Computed Redesign of a 63-Residue Minibinder against Bacterial PdxH

The target was a bacterial pyridoxine/pyridoxamine 5'-phosphate oxidase, PdxH, an enzyme of vitamin B6 metabolism.

Target sequence: MNKQEMLTLMSANPAFYLATVDGDQLRVRGMLLYKADENGLIFHSGTMKEVYTQIQKNPKVECCFNDFKTGRQLRVRGQLEIVNDNALKDEIASHPSRAFLKPWKESGELSDFYETFAVFKMTDGVGVTWTMDTNFEPNVDVAL

The site combined strand residues (Ala15 to Tyr17, Arg29 to Leu32, His44 to Gly46) with a helical segment containing Phe100 and Trp104. Greasy surface dominated, but target Arg29, Lys49, Arg98 and Glu109 placed charge around it.

Starting binder: MKIDVELSPYEEFVFDAINDSLPPGEDQPYAPRERSDFKTDEEYLEYRKKVREAVRAFIDANR

Predicted starting complex, target first:
């Protein structure tokens, strides 16, 4: 897949697995993509989550997206920046796809939303596609 | 009429990821619940219908 096809695949399949490093231990969990475009990937978690501390200590990650309708898997590796931008946090929380964040933002008792809602950005992403047709072929890196 | 409340494996993954992205607390209207948390099958199916609607709305809004 080319860059634009990869961005489209990620946007259509926003639930993905994120691999992180915890010292010498690999960790994996599910994540939700907010946006994938020419400016990079944006997604989020909370500062109370173990994944947040892992990214703070080692920003190198890999995302694994699956499109089961076409039998394609997309792996995107890069480094995450923790983005401390309250305007971006407001944008994400007000987006129709993120209605489930409303109680977090509107509750004064759940600690300050701006201090606990964590936003990650990847601008140096490198994508690798996997399919059954390419199972025995060398990986082809595509800059995102 | 029987309400279809089935989620595909991907939709189940989306539901789990939504819940994993939130802080702990009772304020999560679509928190994971089991049949045993409800008095009747009808109440459980209504909850499952709302979960599926929320998951599909999330997927559609991200396109």
């Amino acid at each position: 897949m080319n860059k634009q096809e990869m961005l489209t695949l990620m946007s259509a399949n926003p639930a993905f697995y994120l691999a992180t490093v915890d010292g010498d231990q690999l960790r994996v969990r599910g994540m939700l993509l907010y946006k994938a475009d020419e400016n990079g990937l944006i997604f989020h978690s909370g500062t109370m989550k173990e994944v947040y501390t892992q990214i703070q200590k080692n920003p190198k990650v890999e995302c694994c997206f699956n499109d089961f309708k076409t039998g394609r898997q997309l792996r995107v590796r890069g480094q995450l920046e923790i983005v401390n931008d309250n305007a971006l946090k407001d944008e994400i929380a007000s987006h129709p796809s993120r209605a489930f964040l409303k109680p977090w933002k509107e509750s004064g008792e759940l600690s300050d939303f701006y201090e606990t809602f964590a936003v990650f950005k990847m601008t140096d992403g490198v994508g690798v596609t996997w399919t059954m047709d390419t199972n025995f072929e060398p990986n082809v890196d595509v800059a995102l | 009429m029987k309400i279809d409340v089935e989620l595909s494996p991907y939709e189940e993954f989306v539901f789990d990821a939504i819940n994993d992205s939130l802080p702990p607390g009772e304020d999560q209207p679509y928190a994971p619940r089991e049949r045993s948390d409800f008095k009747t099958d009808e109440e459980y199916l209504e909850y499952r219908k709302k979960v599926r609607e929320a998951v599909r709305a999330f997927i559609d809004a991200n396109r």

In the starting model, binder helix 1 lay along the strands, helix 2 covered Pro14 and Ser97, and the loop between them passed Phe100 and Trp104. Every structure and every binding effect reported here was computed; nothing was measured. Each candidate was compared with the reference, meaning the best design so far.

1. Candidate 1 carried D20E. Binder Asp20, on helix 1, formed a salt bridge with target Lys49 and a backbone hydrogen bond to the same residue. Judged against the reference, the D20E variant's predicted hold on the target was far firmer, and the change was kept. Glu20 lay against target Arg29, and its backbone bonded to Ser45 and Lys49. The longer acid probably suited this basic edge better, although the salt bridge to Lys49 was no longer seen.

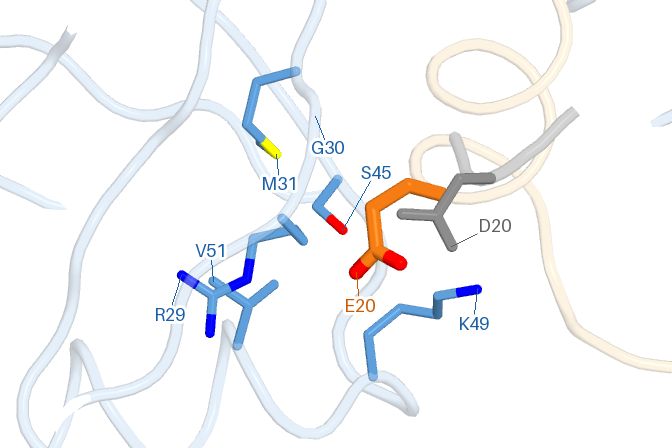
Close-up of D20E, with the old side chain gray, the new one orange and target residues Arg29, Gly30, Met31, Ser45, Lys49 and Val51 blue. Dashes in these pictures mark polar contacts in a single prediction; some don't hold up in repeat predictions, and the text doesn't count them.

2. Candidate 2 carried Y30K. Binder Tyr30, in the loop, rested on target Phe100. The binder with Y30K was predicted to underperform the reference by a wide margin, and the change was dropped. Lys30 kept no steady contact with the target. The likely reason was the loss of an aromatic ring from a greasy, aromatic surface.

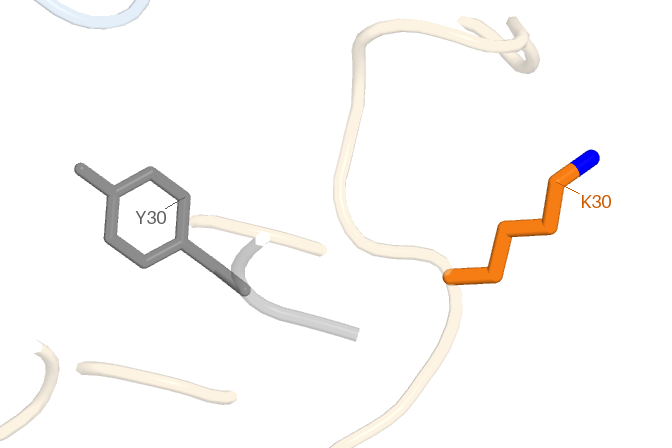
Close-up of Y30K, with the old binder laid onto the new pose and no target residue close enough to be drawn.

3. Candidate 3 carried F13W/A54M. On helix 1, binder Phe13 packed against target Ala15, Phe16, Tyr17 and Gly30; on helix 2, Ala54 only grazed Phe100. What F13W/A54M did, according to the model, was reduce binding greatly, and the reference stood. Trp13 met the same four residues and Met54 gained contact with Phe100, yet the backbone hydrogen bond from binder Asn19 to Lys49 disappeared. The added bulk may have disturbed the fit, but the two changes were not separated.

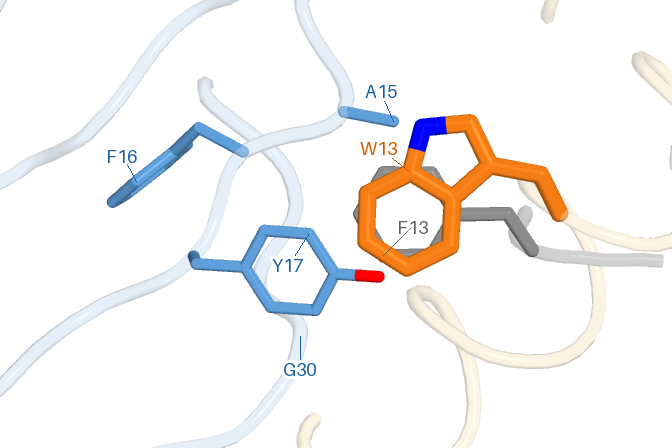
Close-up of F13W, with target residues Ala15, Phe16, Tyr17 and Gly30 drawn.

4. Candidate 4 carried E20H/N62H. Binder Glu20 lay on target Arg29, with backbone hydrogen bonds to Ser45 and Lys49, while Asn62 on helix 2 touched Pro14. Should the binder carry E20H/N62H, its affinity was expected to fall sharply; neither change was kept. His20 still met Arg29 but lost the backbone bond to Lys49, and His62 still touched Pro14. Losing a negative charge beside two basic residues plausibly contributed.

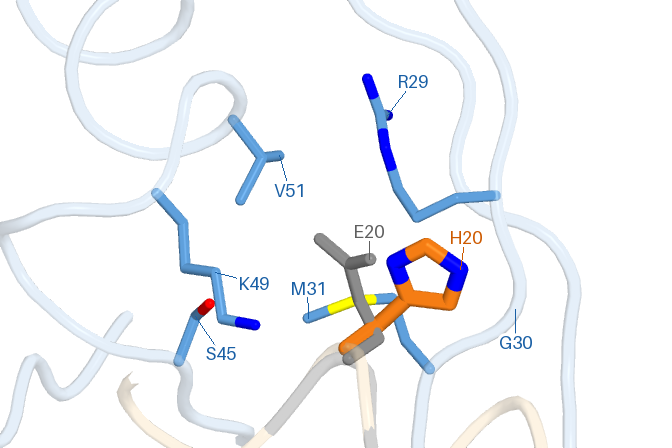
Close-up of E20H, with target residues Arg29, Gly30, Met31, Ser45, Lys49 and Val51 drawn.

5. Candidate 5 carried D27K/P32K. Both binder residues sat in the loop, and neither had a steady contact with the target. With D27K/P32K, the predicted affinity rose, and both changes entered the reference. Lys27 came lightly within reach of target Glu109 and Leu110, whereas Lys32 remained free. Replacing a negative charge with a positive one near Glu109 probably helped, though the share of P32K was unknown.

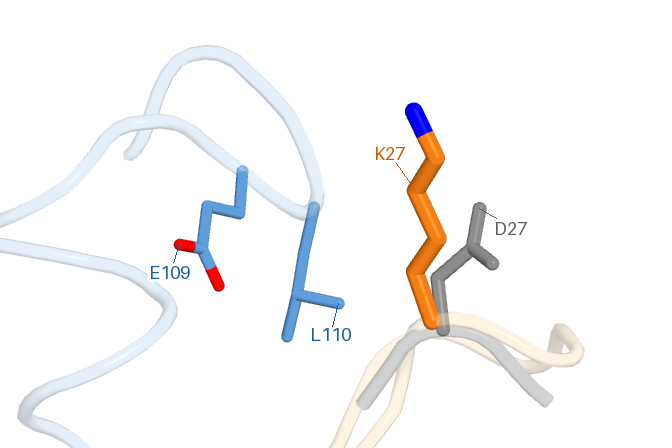
Close-up of D27K, with target residues Glu109 and Leu110 drawn.

6. Candidate 6 carried Y10L. Binder Tyr10, near the start of helix 1, packed on target Ala15. Edited by Y10L, the binder was predicted to bind about as strongly as before, so the reference was left unchanged. Leu10 made no steady contact. The tyrosine's contact therefore seemed to contribute little.

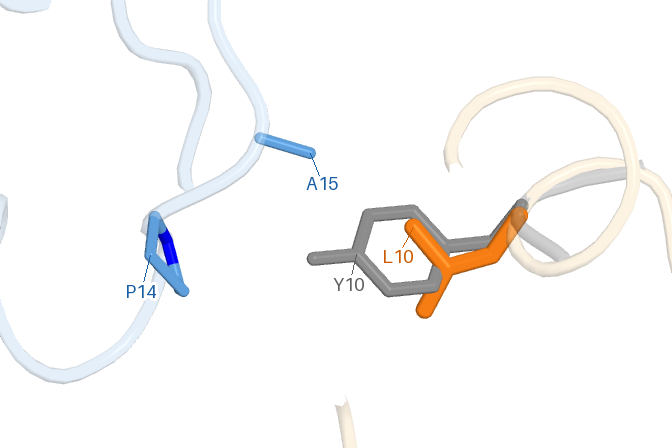
Close-up of Y10L, with target residues Pro14 and Ala15 drawn.

7. Candidate 7 carried F13V/V14Y. Binder Phe13 packed on target Ala15, Phe16 and Tyr17, and its neighbor Val14 grazed Ala15 and Leu32. Judged against the reference, this variant's predicted hold was far looser, and both changes were dropped. Val13 reached the same three residues and Tyr14 packed on Ala15 and Leu32, but binder Leu22 lost Phe100. Valine's smaller side chain may have filled the site less well; the pair left this unproven.

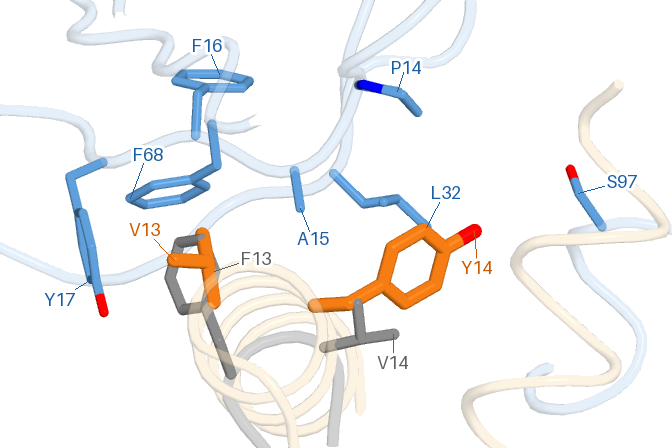
Close-up of F13V/V14Y, with target residues Pro14, Ala15, Phe16, Tyr17, Leu32, Phe68 and Ser97 drawn.

8. Candidate 8 carried A17L/P29L. Binder Ala17, on helix 1, packed against target Gly30, Met31 and Leu32, and Pro29 in the loop met Pro103. The binder with A17L/P29L was predicted to underperform the reference, which was retained. Leu17 added Ala15 to its contacts, but Leu29 had none, and Glu20 lost both Arg29 and its backbone bond to Ser45. A larger residue at 17 may have pushed the helix away from its best position.

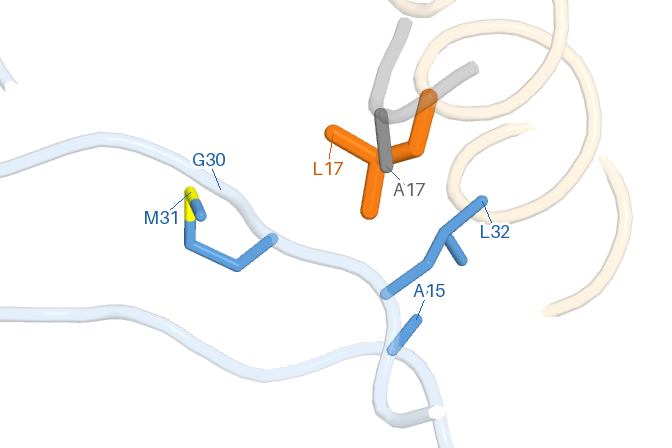
Close-up of A17L, with target residues Ala15, Gly30, Met31 and Leu32 drawn.

9. Candidate 9 carried Y30N/A57L. Binder Tyr30 packed on target Phe100 and Pro103, while Ala57 on helix 2 lightly touched Pro96 and Ser97. What Y30N/A57L did, in the computed ranking, was weaken binding greatly, and neither change was kept. Asn30 only grazed Phe100, and Leu57 made slight contact with Pro96 and Ala99. A small polar side chain was probably a poor substitute for the tyrosine ring, though A57L may have contributed.

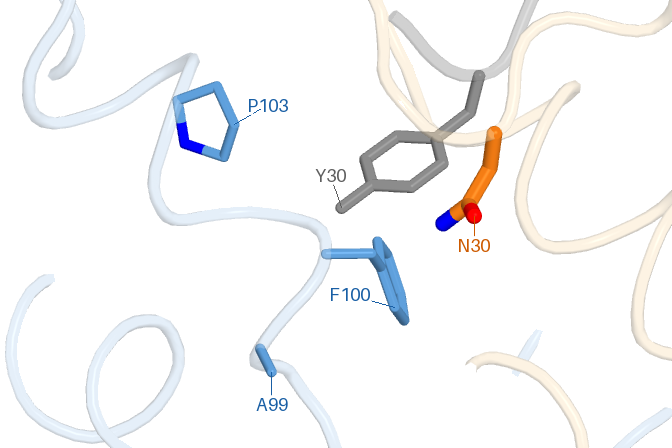
Close-up of Y30N, with target residues Ala99, Phe100 and Pro103 drawn.

10. Candidate 10 carried A57L/A61G. On binder helix 2, Ala57 grazed target Pro96 and Ser97, and Ala61 packed on the same two. Should the binder carry A57L/A61G, its affinity was expected to fall, and the reference stayed. Leu57 still made only light contact, now including Ala99, while Gly61 was reduced to slight touches on His95 and Ser97. Removing the methyl group at 61 probably cost some packing.

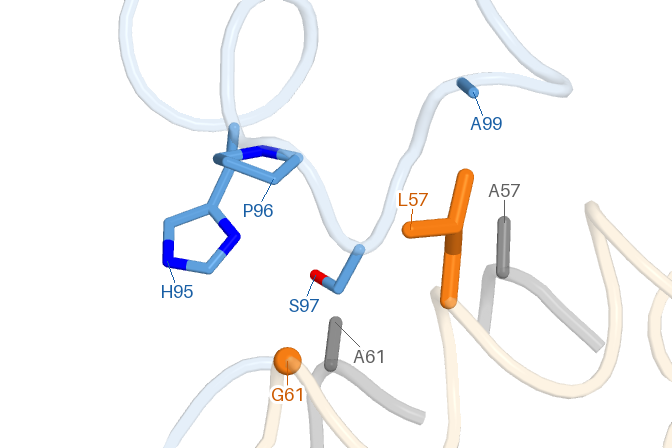
Close-up of A57L/A61G, with target residues His95, Pro96, Ser97 and Ala99 drawn.

11. Candidate 11 carried A57F/F58L. Binder Ala57 lightly touched target Pro96 and Ser97; its neighbor Phe58 packed on Pro14, Leu32, Ser97 and Arg98. With A57F/F58L, the predicted affinity fell, and both changes were discarded. Phe57 packed on Pro96, while Leu58 gained Phe100 but lost Pro14 and Arg98. The smaller side chain at 58 may have covered too little, although either change could have been responsible.

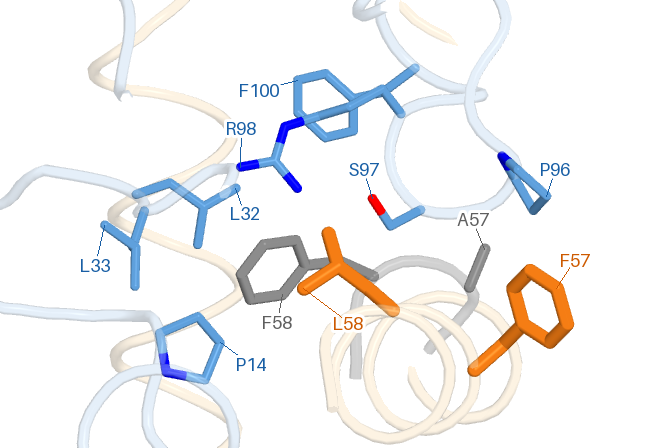
Close-up of A57F/F58L, with target residues Pro14, Leu32, Leu33, Pro96, Ser97, Arg98 and Phe100 drawn.

12. Candidate 12 carried I18R/L22T. Binder Ile18 packed on target Leu32 and Phe100; Leu22 packed on Phe100 and Trp104 and held Lys49 through a backbone hydrogen bond. Edited by I18R/L22T, the binder was predicted to bind much less strongly, and the reference remained. Arg18 kept both neighbors, but Thr22 kept only Phe100. Charge and polarity probably suited this greasy patch poorly.

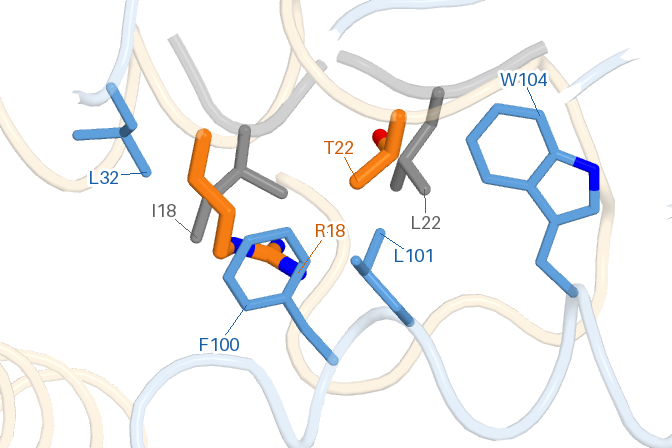
Close-up of I18R/L22T, with target residues Leu32, Phe100, Leu101 and Trp104 drawn.

13. Candidate 13 carried S21N/A57G. Binder Ser21, at the end of helix 1, lightly touched target His44, Ser45, Gly46, Phe100 and Trp104; Ala57 grazed Pro96 and Ser97. Judged against the reference, the predicted hold of this variant was far looser, and neither change was kept. Asn21 gained a hydrogen bond to His44, but Gly57 touched nothing steadily, and backbone bonds from Asn19 and Glu20 were lost. Glycine may have loosened helix 2; the pair did not settle it.

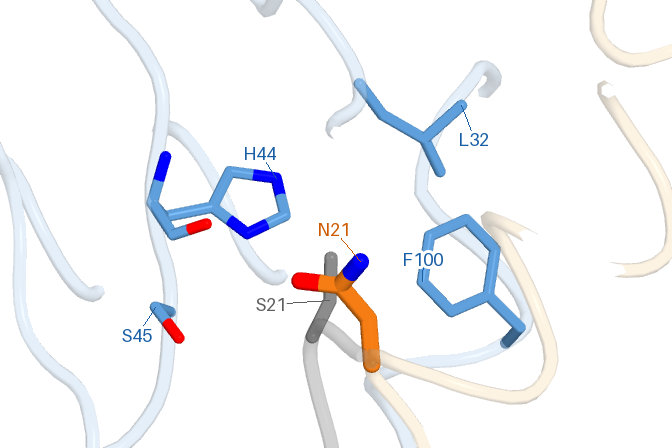
Close-up of S21N, with target residues Leu32, His44, Ser45 and Phe100 drawn.

14. Candidate 14 carried Y30F alone. Binder Tyr30 packed on target Phe100 and Pro103. The binder with Y30F was predicted to underperform the reference, which was kept. Phe30 still packed on Phe100 but no longer on Pro103. Since only the hydroxyl group had been removed, that group apparently mattered, directly or through the loop's position.

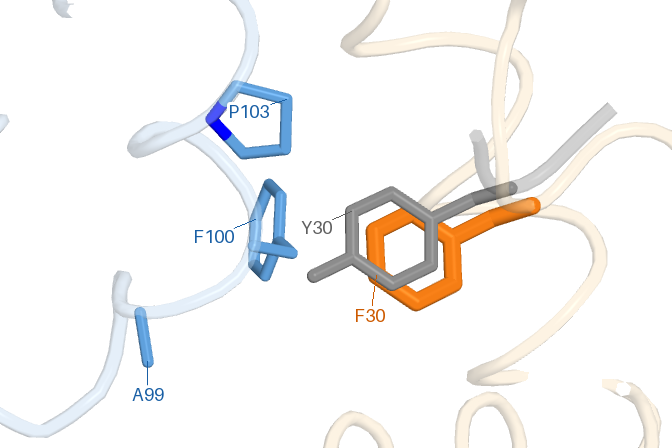
Close-up of Y30F, with target residues Ala99, Phe100 and Pro103 drawn.

15. Candidate 15 carried L22F. Binder Leu22 packed on target Phe100 and Trp104 and made a backbone hydrogen bond to Lys49. What L22F did, by prediction, was reduce binding greatly, and it was dropped. Phe22 packed on Phe100, Leu101 and Trp104, but the backbone bond to Lys49 was gone. The bulkier ring may have shifted the loop out of reach of that bond.

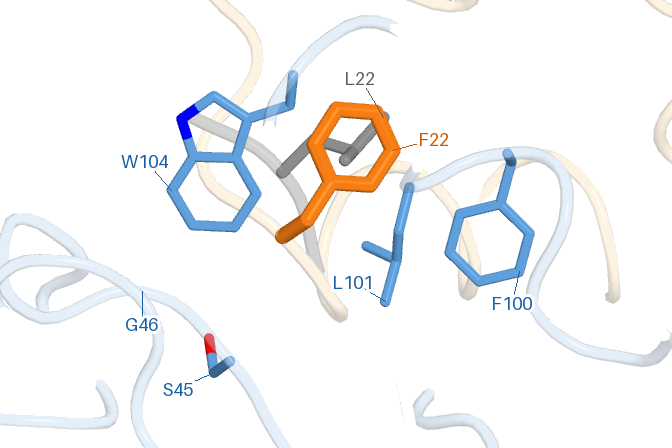
Close-up of L22F, with target residues Ser45, Gly46, Phe100, Leu101 and Trp104 drawn.

16. Candidate 16 carried S21I/L22V. Binder Ser21 had only light contacts around target His44 and Phe100, while Leu22 packed on Phe100 and Trp104 and bonded through its backbone to Lys49. Should the binder carry S21I/L22V, its affinity was expected to rise, and both changes joined the reference. Ile21 packed on Leu32, His44 and Phe100; Val22 gave up Trp104 but kept Phe100 and the backbone bond. A greasy side chain at 21 probably suited these neighbors better than serine, though the pair was not separated.

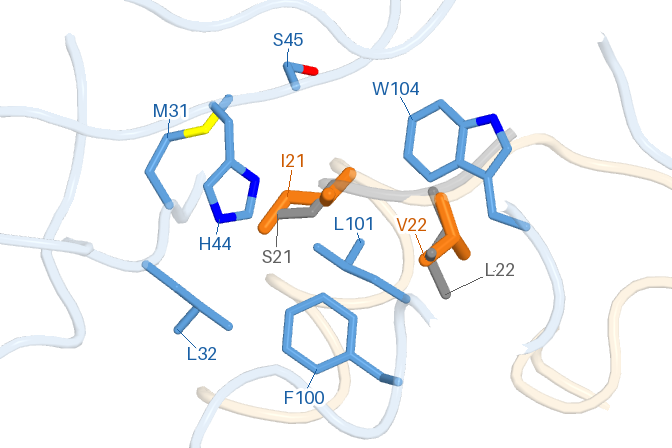
Close-up of S21I/L22V, with target residues Met31, Leu32, His44, Ser45, Phe100, Leu101 and Trp104 drawn.

17. Candidate 17 carried P24I. Binder Pro24, in the loop, lightly touched target Met48 and Lys49. With P24I, the predicted affinity fell, and the reference stood. Ile24 grazed only Lys49, and Ile21 lost its packing on Phe100. Proline's rigidity may have helped hold the loop in place.

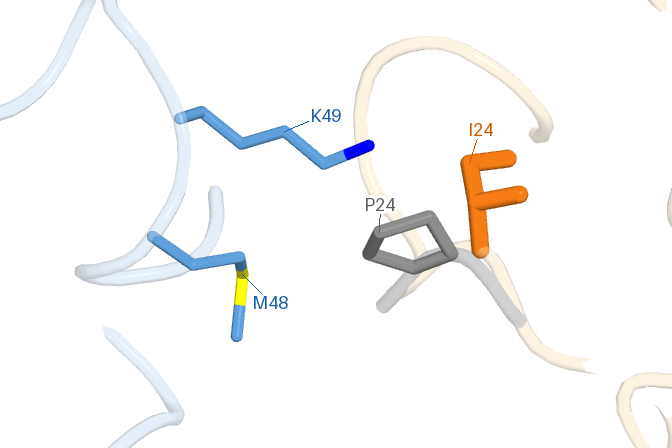
Close-up of P24I, with target residues Met48 and Lys49 drawn.

18. Candidate 18 carried I21L/Y30W. Binder Ile21 packed on target Leu32, His44 and Phe100, and Tyr30 on Phe100 and Pro103. Edited by I21L/Y30W, the binder was predicted to bind much less strongly, and neither change was kept. Leu21 met Phe100 and Trp104 instead, Trp30 kept only Phe100, and Ala17 lost Gly30 and Met31. The altered side-chain shapes probably fitted less well, with the blame undivided.

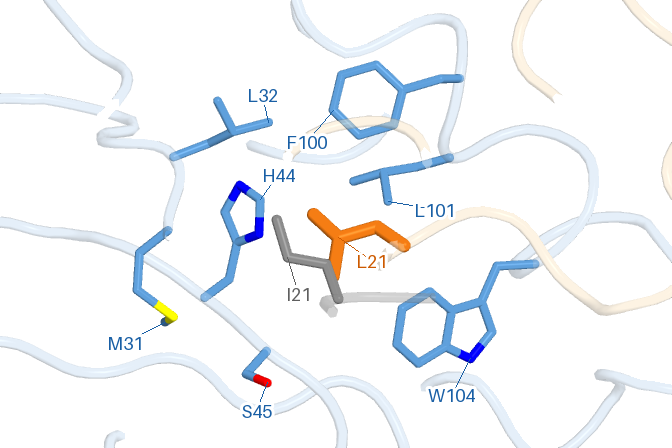
Close-up of I21L, with target residues Met31, Leu32, His44, Ser45, Phe100, Leu101 and Trp104 drawn.

19. Candidate 19 carried N19Q/F58V. Binder Asn19 made a backbone hydrogen bond to target Lys49, and Phe58 packed on Pro14, Leu32, Ser97 and Arg98. Judged against the reference, the predicted hold of this variant was looser, and both changes were dropped. Gln19 kept its backbone bond; Val58 gained Phe100 but lost Ser97 and Arg98. Valine's smaller surface was a plausible cause, although N19Q was not tested alone.

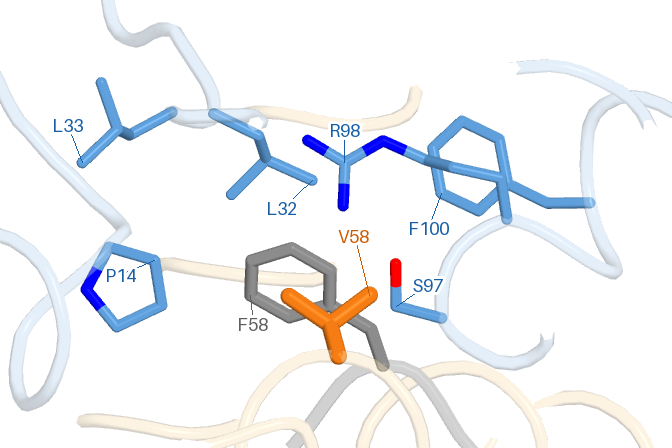
Close-up of F58V, with target residues Pro14, Leu32, Leu33, Ser97, Arg98 and Phe100 drawn.

The best design overall was therefore the one reached with candidate 16, carrying D20E, D27K, P32K, S21I and L22V. It was predicted to bind far better than the starting binder, and its modelled interface included a salt bridge between binder Lys27 and target Glu109.

Final binder: MKIDVELSPYEEFVFDAINEIVPPGEKQPYAKRERSDFKTDEEYLEYRKKVREAVRAFIDANR

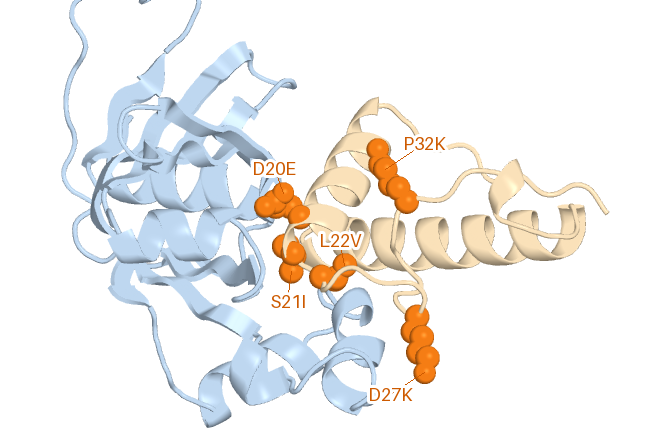
The whole final complex, with the target pale blue, the binder pale orange and the side chains that differ from the start shown as orange spheres.

What this target wants from a binder

The predictions favored an acid at binder position 20, beside target Arg29 and Lys49, with glutamate clearly preferred to aspartate. A lysine at 27 appeared to suit Glu109, although it was tested only together with P32K.

Around target Phe100, position 30 favored tyrosine: lysine and phenylalanine each lost ground alone, as did asparagine and tryptophan in pairs. Position 22 favored a modest aliphatic residue that preserved the backbone bond to Lys49; phenylalanine there was strongly disfavored. Isoleucine at 21 looked better than serine, but only in combination with L22V.

Phenylalanine at 13 and 58 was the safest choice, since larger or smaller replacements at 13 and smaller ones at 58 all came out worse, always in pairs. The same caution applies to keeping isoleucine at 18 and alanine at 17, 57 and 61. Proline at 24 was favored in a direct test, while position 10 tolerated leucine.

The predictions advise against putting polar or charged groups on the greasy center, adding bulk where the helix or loop sits close, and counting contacts as proof of improvement: several weaker candidates kept or gained them.